# Design review of a nanobody against a PadR-family regulator

The starting design was a 118-residue nanobody, modeled with all three CDRs against a largely helical patch of an Acidobacterial-type PadR-family transcriptional regulator from Exiguobacterium. Its structures and all effects on binding were computed, and none has been tested by experiment.

Target sequence: MPRNDTIELGELTDSMFYILLALTEPRHGYLIMQFVEELTAGRMQIGPASMYTIIKKLVAAGLIHPLDGDGKKKSYLITDAGRDLLRDDVKRRQAIVEDARFILEGEGHV

Starting design: QVQLVESGGGLVQPGGSLRLSCVDSRSGVDPDLENWYRQAPGKERELVAALIDGGDTSYADSVKGRFTISRDNAKNTVYLQMRDLKPEDTAVYYCNLVIVSSPDPDPWGQGTQVTVSS

The predicted pose of the binder on its target:
């Protein structure tokens, strides 16, 4: 029963989702914000306060970790647990989209 | 024990300037984010300025070009230089630090009042 140690209900907010996507490769804070804005073509812009609040939660939950570094800027990288949660959330989002398409596009005749 | 102390607030006329200071009593801390927030009566606290990763800055649109955040590492002090102050800048100003590696909640100071009135 491996449920209590993930982000509360195994669900990611959109901001957490995109921050985890950005951290599938090592990035420091400013680059995370830049990556998300570029990936979404400006649809999502995460402010620094929101981003660092989320980063702190994700570190505490074991979904990302800081990288050892000697520079001034700290990078972060997703963990195996974080990748698993991200994959599960993609499945959840796919199901939501399919439910909506069924209703909105009348795909129920298929 | 984290203790943030804001100072430098006061009463100022429109168009005036103030410099707020935030002193962190801890030595050797390397914050990931250093913020100034403000809260006007009856409104939610809003982010005004941020110093990101010890170098990059971000500002609320309402203060761009008028406010500048900076840090003096020798004094372990974060500043908010406010110029061309307007009545809508009237608020209690708070500093806040985020330390990602800390298990403790990020602390807030008691705030310093800025009042812009003719």
């Amino acid at each position: 029963m491996p449920r209590n140690d993930t982000i509360e209900l195994g669900e990611l907010t959109d901001s957490m989702f995109y921050i985890l996507l950005a951290l599938t490769e090592p990035r420091h804070g400013y680059l995370i914000m830049q990556f998300v804005e570029e990936l979404t073509a400006g649809r999502m812009q995460i402010g620094p306060a929101s981003m660092y609040t989320i980063i702190k939660k994700l570190v505490a939950a074991g979904l990302i970790h800081p990288l050892d570094g000697d520079g001034k800027k700290k990078s972060y990288l997703i963990t195996d647990a974080g990748r698993d949660l991200l994959r599960d959330d993609v499945k959840r989002r796919q199901a939501i989209v399919e439910d909506a398409r069924f209703i909105l596009e009348g795909e129920g005749h298929v | 024990q984290v203790q943030l102390v804001e100072s430098g607030g006061g009463l100022v006329q429109p168009g005036g300037s103030l410099r707020l200071s935030c002193v962190d009593s801890r030595s050797g801390v390397d914050p990931d984010l250093e913020n100034w927030y403000r809260q006007a009566p009856g409104k939610e606290r809003e982010l005004v300025a941020a110093l990101i990763d010890g170098g990059d800055t971000s500002y609320a649109d309402s203060v761009k070009g008028r406010f500048t955040i900076s840090r003096d590492n020798a004094k372990n002090t974060v500043y908010l230089q406010m110029r061309d102050l307007k009545p809508e800048d009237t608020a209690v100003y708070y500093c806040n630090l985020v330390i990602v590696s800390s298990p403790d909640p990020d602390p807030w100071g008691q705030g310093t009042q800025v009042t812009v009135s003719s």

Numbering runs sequentially along each chain, without an antibody scheme. Binder L33, A50, I52, V98 and V100 covered a mostly nonpolar surface around target P48 and Y52. Nearby, binder D32 formed a salt bridge with target K74 and binder D56 with target K73, against which binder D53 also lay. CDR3 met target K56 through backbone hydrogen bonds and a salt bridge from binder D106. Each mutant was built on the incumbent, the best design up to that point, and compared with it.

1. I'd call D32→L a heavy loser for predicted binding. In CDR1, the aspartate had rested on target Y52 and paired with target K74. The mutant could not be placed reliably on the target, so its contacts are unknown. Leucine is similar in shape but uncharged, which suggests that the carboxylate mattered.

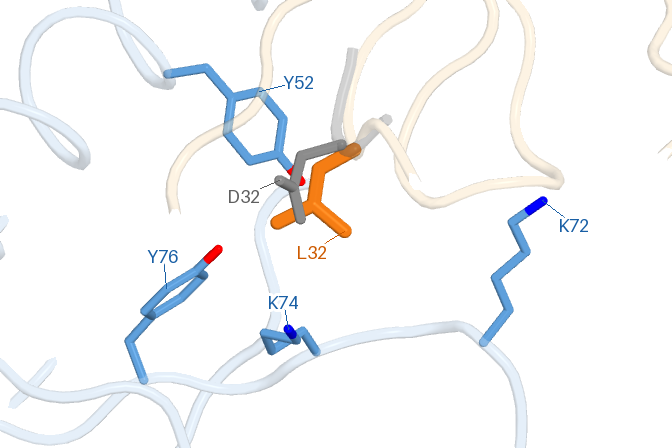
D32→L near target Y52 and K74, with the old side chain gray, the new one orange and target residues blue. Only one of the repeated predictions is pictured each time, with dashes for its possible hydrogen bonds; the description keeps to bonds found in a majority of the models.

2. With D30→A, D32→E, D53→E and D56→N applied, binding was predicted to weaken. Binder position 30 had hardly engaged the target, E32 preserved its salt bridge, and E53 added hydrogen bonds to target Y52 and the K74 backbone. However, binder N56 lost the salt bridge to target K73, and binder V100 left target Y52. Those losses may have outweighed the gains, though no mutation was isolated.

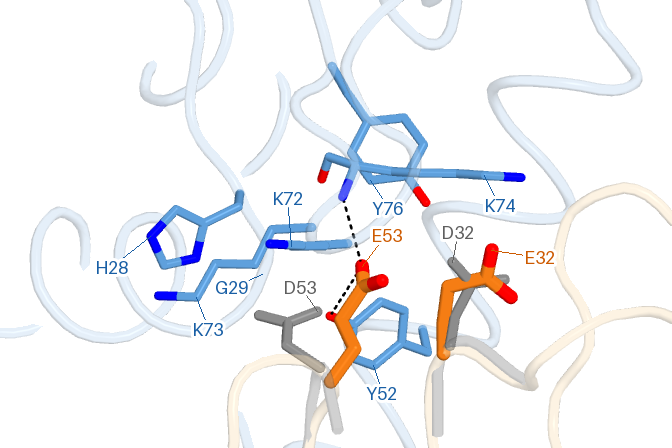
D53→E and D32→E beside target Y52, K73 and K74.

3. As for L33→F with S102→R, the mutant was expected to bind more loosely. Binder F33 covered target P48, A49 and Y52 as leucine had, and binder R102 retained the backbone hydrogen bond to target K56. The only loss was binder V100 on target Y52. Added bulk may have shifted the fit, but the contacts explain little.

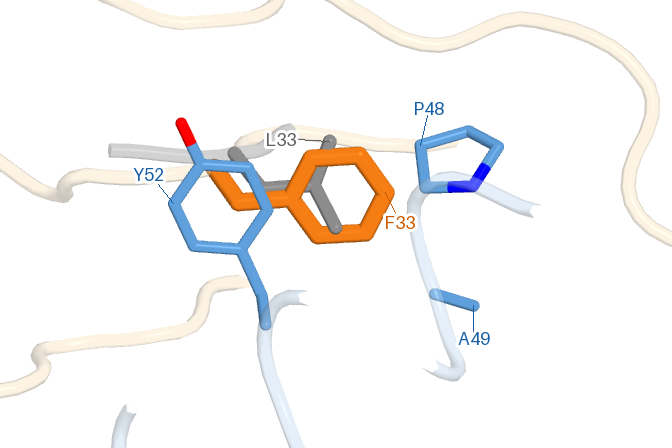
L33→F with target P48, A49 and Y52.

4. G55→I left the binder's predicted hold on the target tighter. This CDR2 glycine had made no lasting contact, whereas isoleucine lay against target K72 and K73. Lysine carries a long hydrocarbon stem beneath its charge, a plausible partner for a nonpolar side chain. Although binder V98 came away from target Y52, the mutant became the incumbent.

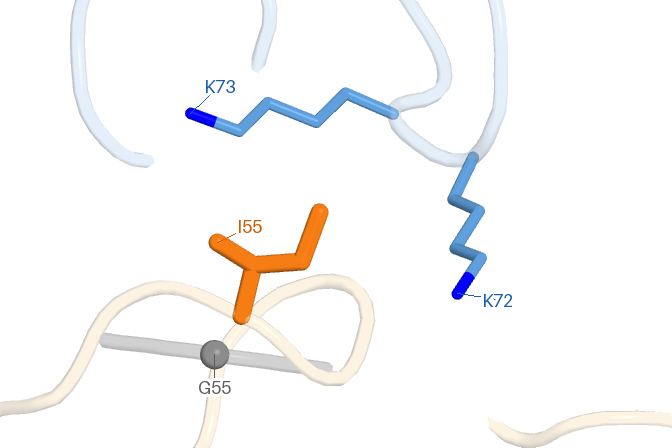
G55→I beside target K72 and K73.

5. When I52→T and I99→D were introduced, the modeled complex was far weaker, with no dependable binding geometry. Binder I52 had sat on target P48 and Y52, while binder I99 had bonded to target K56 through the backbone. A smaller, more polar residue at the nonpolar center is a likely cause, but the new CDR3 charge could also have contributed.

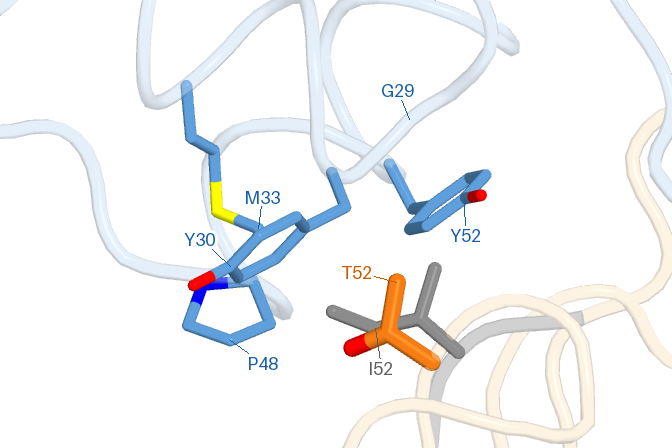
I52→T among target Y30, M33, P48 and Y52.

6. I'd call D106→S about neutral for predicted binding. Serine gave up the salt bridge to target K56, and binder I99 lost its backbone hydrogen bond to the same lysine. This charge pair apparently added little, as often happens when water competes for both partners. The incumbent kept D106.

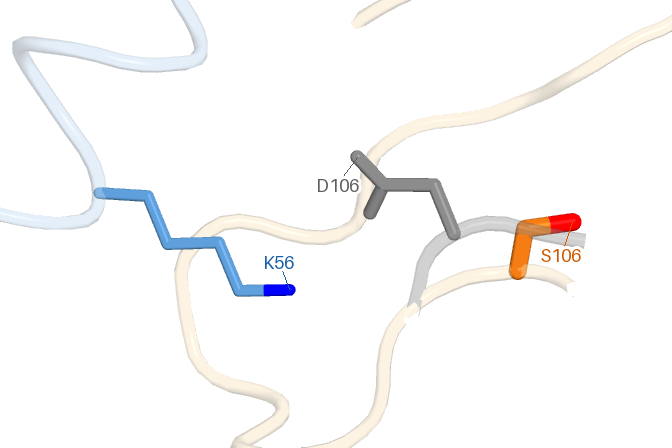
D106→S with target K56.

7. Applying I52→M and I55→V to the binder strengthened its computed binding. Binder M52 kept target P48 and Y52 and also reached target Y30 and M33. The smaller binder V55 held target K73 but released K72, while binder D53 gained a hydrogen bond to the target K74 backbone. Methionine's flexible reach is an appealing explanation, though neither mutation was tested alone. Both were carried forward.

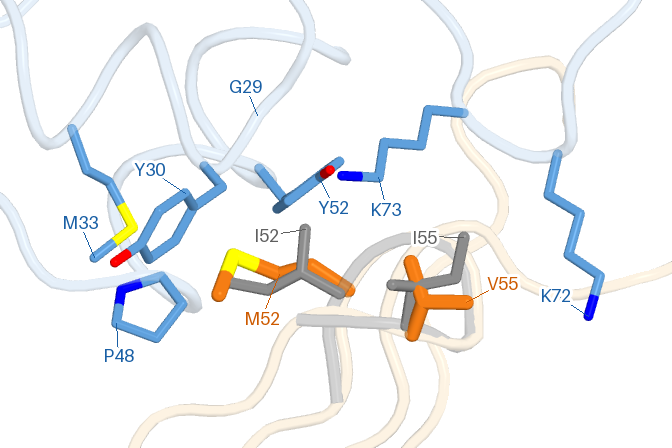
Binder I52→M and I55→V with target Y30, M33, P48, Y52, K72 and K73.

8. As for D53→E, the mutant was predicted to bind more loosely than the incumbent. Glutamate stayed against target K73 but exchanged the hydrogen bond to the target K74 backbone for one to target Y52. Binder M52 also lost target Y30, and binder V100 lost target Y52. With charge unchanged, the extra methylene probably disturbed the surrounding fit.

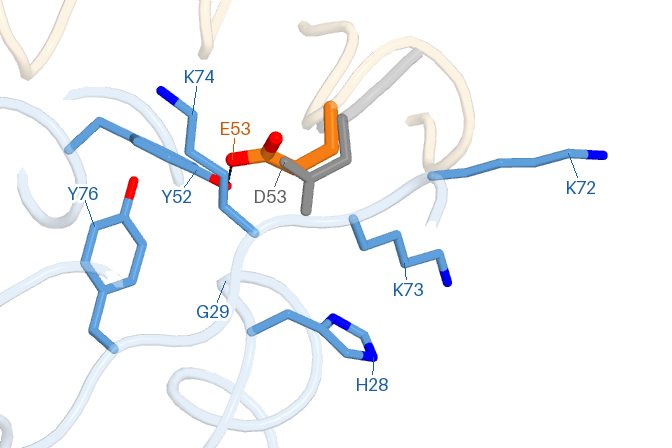
D53→E near target Y52, K73 and K74.

9. D32→R with S102→D left the modeled hold looser. Arginine lay on target Y52 and K74 and hydrogen-bonded to the target K72 backbone, but the salt bridge was gone. Binder D102 kept the backbone bond to target K56. Fresh packing, of binder L33 on target A49 and binder D106 on target K56, did not compensate. Placing a positive charge beside a lysine was the likely cost.

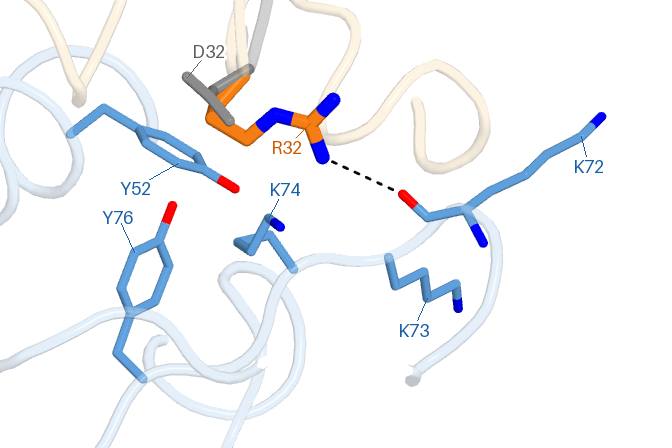
D32→R with target Y52, K72 and K74.

10. When V55→I and D56→N were introduced, the predicted complex was weaker. Binder I55 touched target K73 as valine had. Binder N56 stayed on target Y30 but, being neutral, lost the salt bridge to target K73, which I suspect mattered most. Binder framework residue L47 also left target P48, and binder D53 switched its hydrogen bond from the target K74 backbone to target Y52.

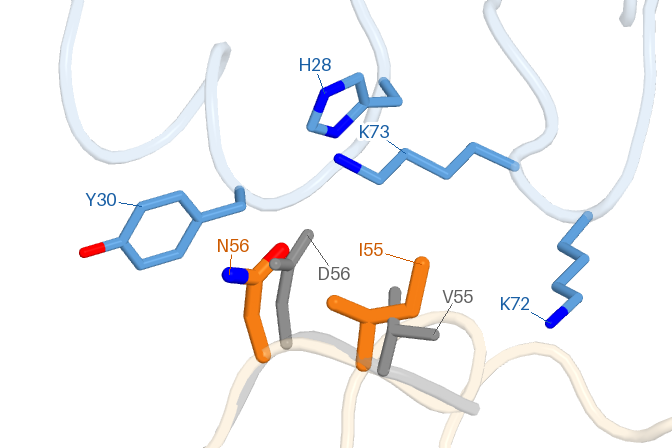
D56→N and V55→I near target Y30, K72 and K73.

11. I'd call S58→D roughly neutral for modeled binding. The CDR2 serine had only grazed target P48, and aspartate settled against it more fully. A proline ring offers a carboxylate neither a charge nor a hydrogen-bond partner, which may be why the closer contact brought no clear gain. The incumbent stood.

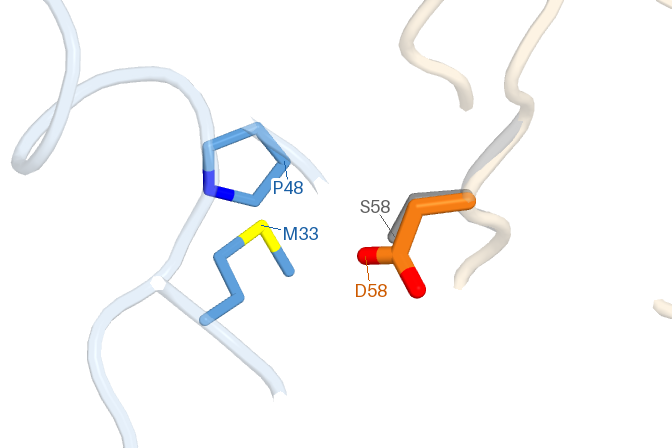
S58→D beside target M33 and P48.

12. With N35→M, V55→I, S58→D and V98→I applied, binding was expected to strengthen. Glancing contacts became real packing for binder M35 on target A49, binder D58 on target P48 and binder I98 on target Y52. Binder I55 reached target K72 as well as K73. Since S58→D alone had been neutral, the added nonpolar surface probably helped, though the credit cannot be divided. All four mutations entered the incumbent.

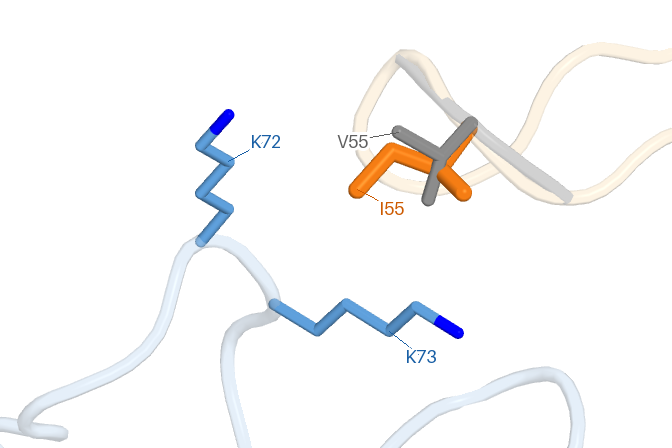
V55→I with target K72 and K73.

13. As for D56→Q, the mutant bound more loosely in the prediction. Glutamine lay against target Y30 and K73 but formed no salt bridge. Binder M52 came off target Y30 and M33, and binder D53 again traded the target K74 backbone for target Y52. Touching the lysine was apparently no substitute for pairing with its charge.

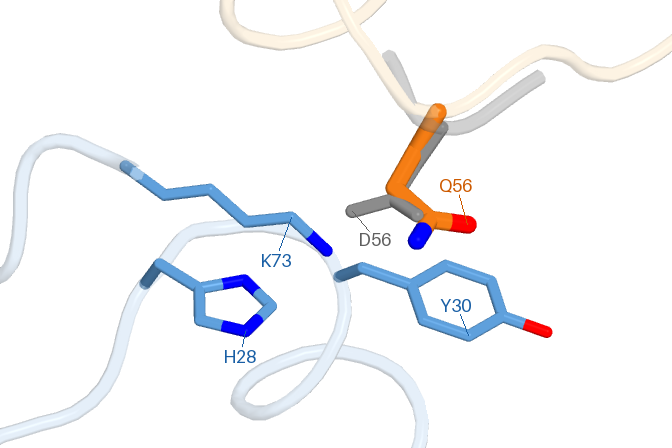
D56→Q near target H28, Y30 and K73.

14. I99→W left the predicted hold about as it was. Binder I99 by then only brushed target K56, and the backbone hydrogen bond returned with tryptophan. Binder D106 gained packing on that lysine, while binder V100 lost target V59. The indifference to so large a ring suggests that this side chain faced away from the target. The mutation was not kept.

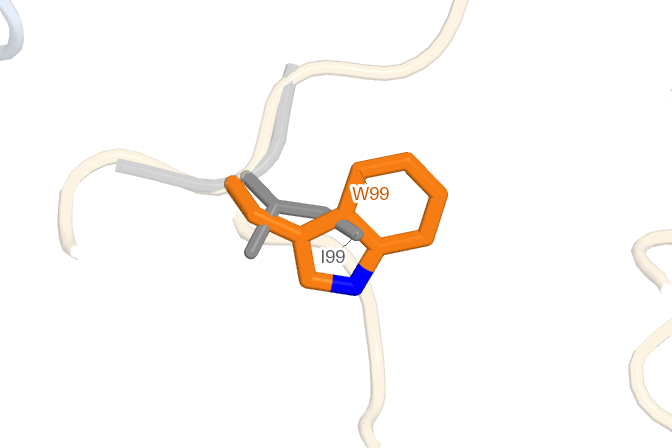
I99→W, with no target residue near enough to be drawn.

15. When D56→S and I99→M were introduced, the computed complex was weaker. Serine retained target Y30 without the salt bridge to target K73, and binder M99 made a backbone bond to target K56. Binder I55 lost target K72, and binder D53 shifted its hydrogen bond from the target K74 backbone to target Y52. Given the earlier tolerance at binder position 99, the missing acid was the likelier cause.

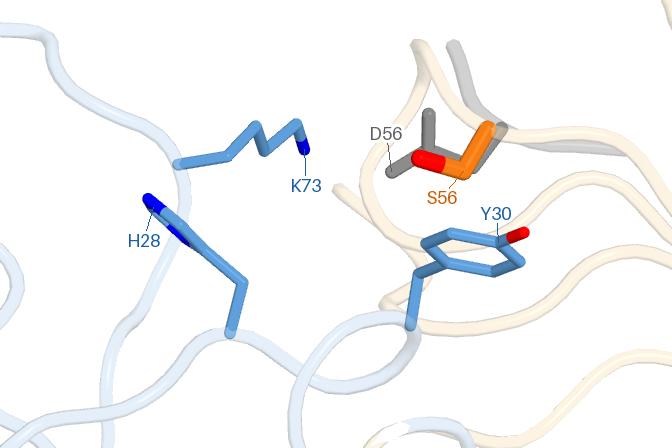
D56→S near target H28, Y30 and K73.

16. I'd call the combination of L33→Y, D53→Y, D58→N and S102→A a heavy loser for predicted binding. Binder L33 had covered target P48 and Y52, binder D53 had engaged target K73 and K74, and binder D58 and S102 had met target P48 and K56, respectively. No trustworthy arrangement emerged for the mutant. The tyrosines may have crowded the interface, but there were no contacts to confirm it.

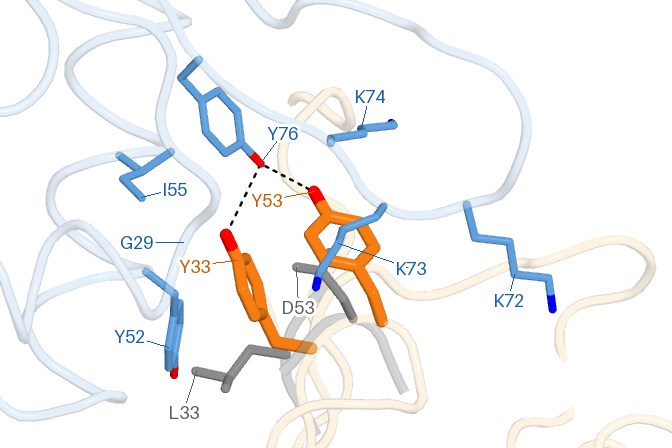
D53→Y and L33→Y with target Y52, K73 and K74.

17. With D53→M and I99→V applied, binding was predicted to weaken sharply. Methionine lay along target K73 and K74 without aspartate's hydrogen bond to the backbone, while binder V99 made a backbone bond to target K56. Binder L47, M52 and V100 lost target P48, Y30 and Y52, respectively. Such scattered losses suggest that the short, polar aspartate had helped seat the whole binder.

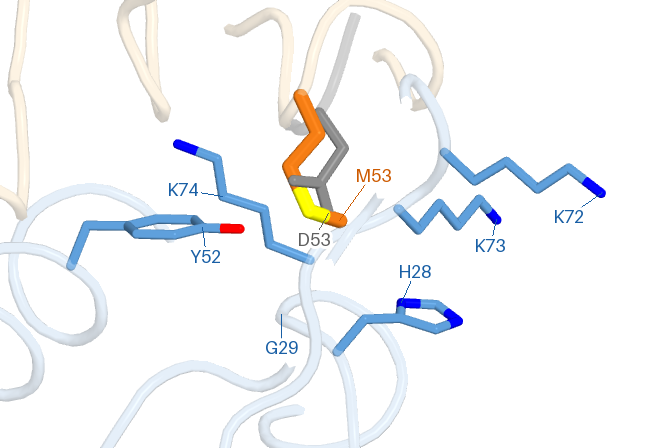
D53→M beside target Y52, K73 and K74.

18. As for L33→Y, D56→I, I98→S and D104→A together, the mutant was expected to bind far more loosely. Binder Y33 gained a hydrogen bond to the target Y52 backbone but left target P48, and binder I56 lacked the salt bridge to target K73. Binder S98 lost target Y52, and binder A104 lost the backbone bond to target K56. Binder D32, M52 and D53 shed contacts too, so the damage was too widespread to assign to one mutation.

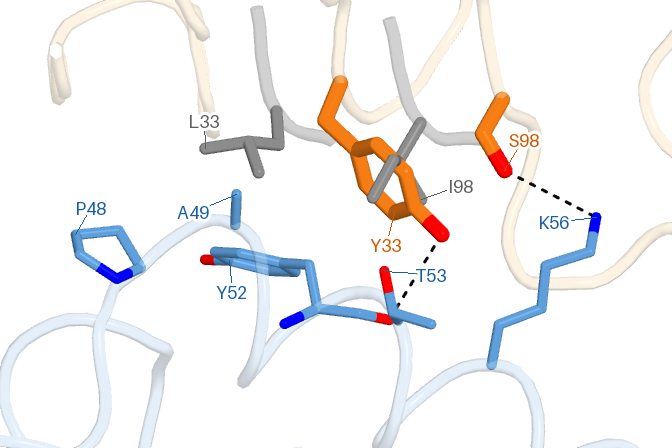
L33→Y and I98→S among target P48, A49, Y52 and K56.

19. L33→E with D104→Y left the modeled hold looser than the incumbent's. Binder E33 still lay on target P48 and Y52, and binder Y104 kept the backbone bond to target K56, though binder V100 lost target Y52. The contacts changed little, so the cost may have come from pressing a charge against nonpolar rings.

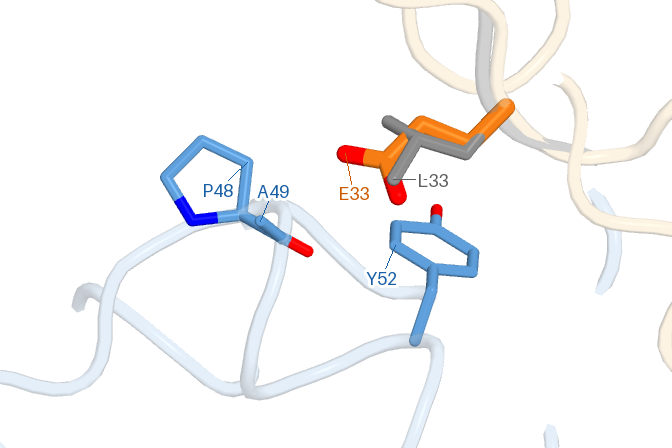
L33→E with target P48, A49 and Y52.

The best design overall was mutant 12, which differed from the start by N35→M, I52→M, G55→I, S58→D and V98→I. It was predicted to bind far better than the starting design, and its interface was modeled with confidence.

Final design: QVQLVESGGGLVQPGGSLRLSCVDSRSGVDPDLEMWYRQAPGKERELVAALMDGIDTDYADSVKGRFTISRDNAKNTVYLQMRDLKPEDTAVYYCNLIIVSSPDPDPWGQGTQVTVSS

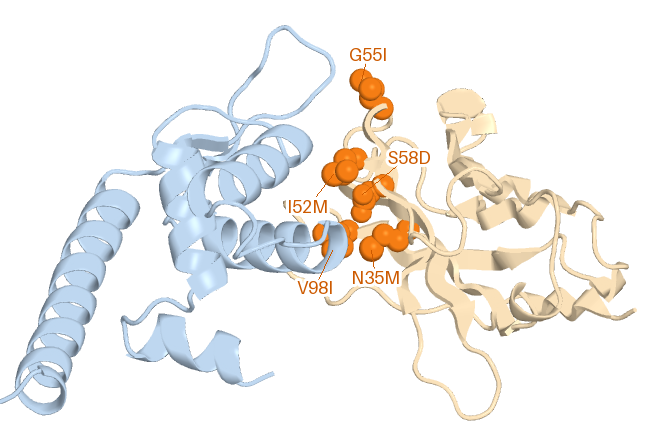
The final complex, with the target pale blue, the binder pale orange and side chains that differ from the start as orange spheres.

The predictions favor aliphatic side chains over the surface around target P48 and Y52. In the best design these included binder L33, M35, I98 and V100, with binder M52 extending to target Y30 and M33. They also favor a branched nonpolar residue at binder position 55, against the loop bearing target K72 and K73, where isoleucine gave the only gain traced to a single mutation.

Along that same loop, the predictions favor aspartate at binder position 32 to pair with target K74, at position 56 to pair with target K73, and at position 53 to bond to the target K74 backbone. Every mutant that replaced one of these had weaker predicted binding, even with glutamate alone at binder position 53. Aromatic or charged residues at binder position 33 and small polar ones at binder positions 52 and 98 also look worth avoiding, although they were tried only alongside other mutations. Binder positions 58, 99 and 106 each tolerated a substitution and appear to offer the most freedom.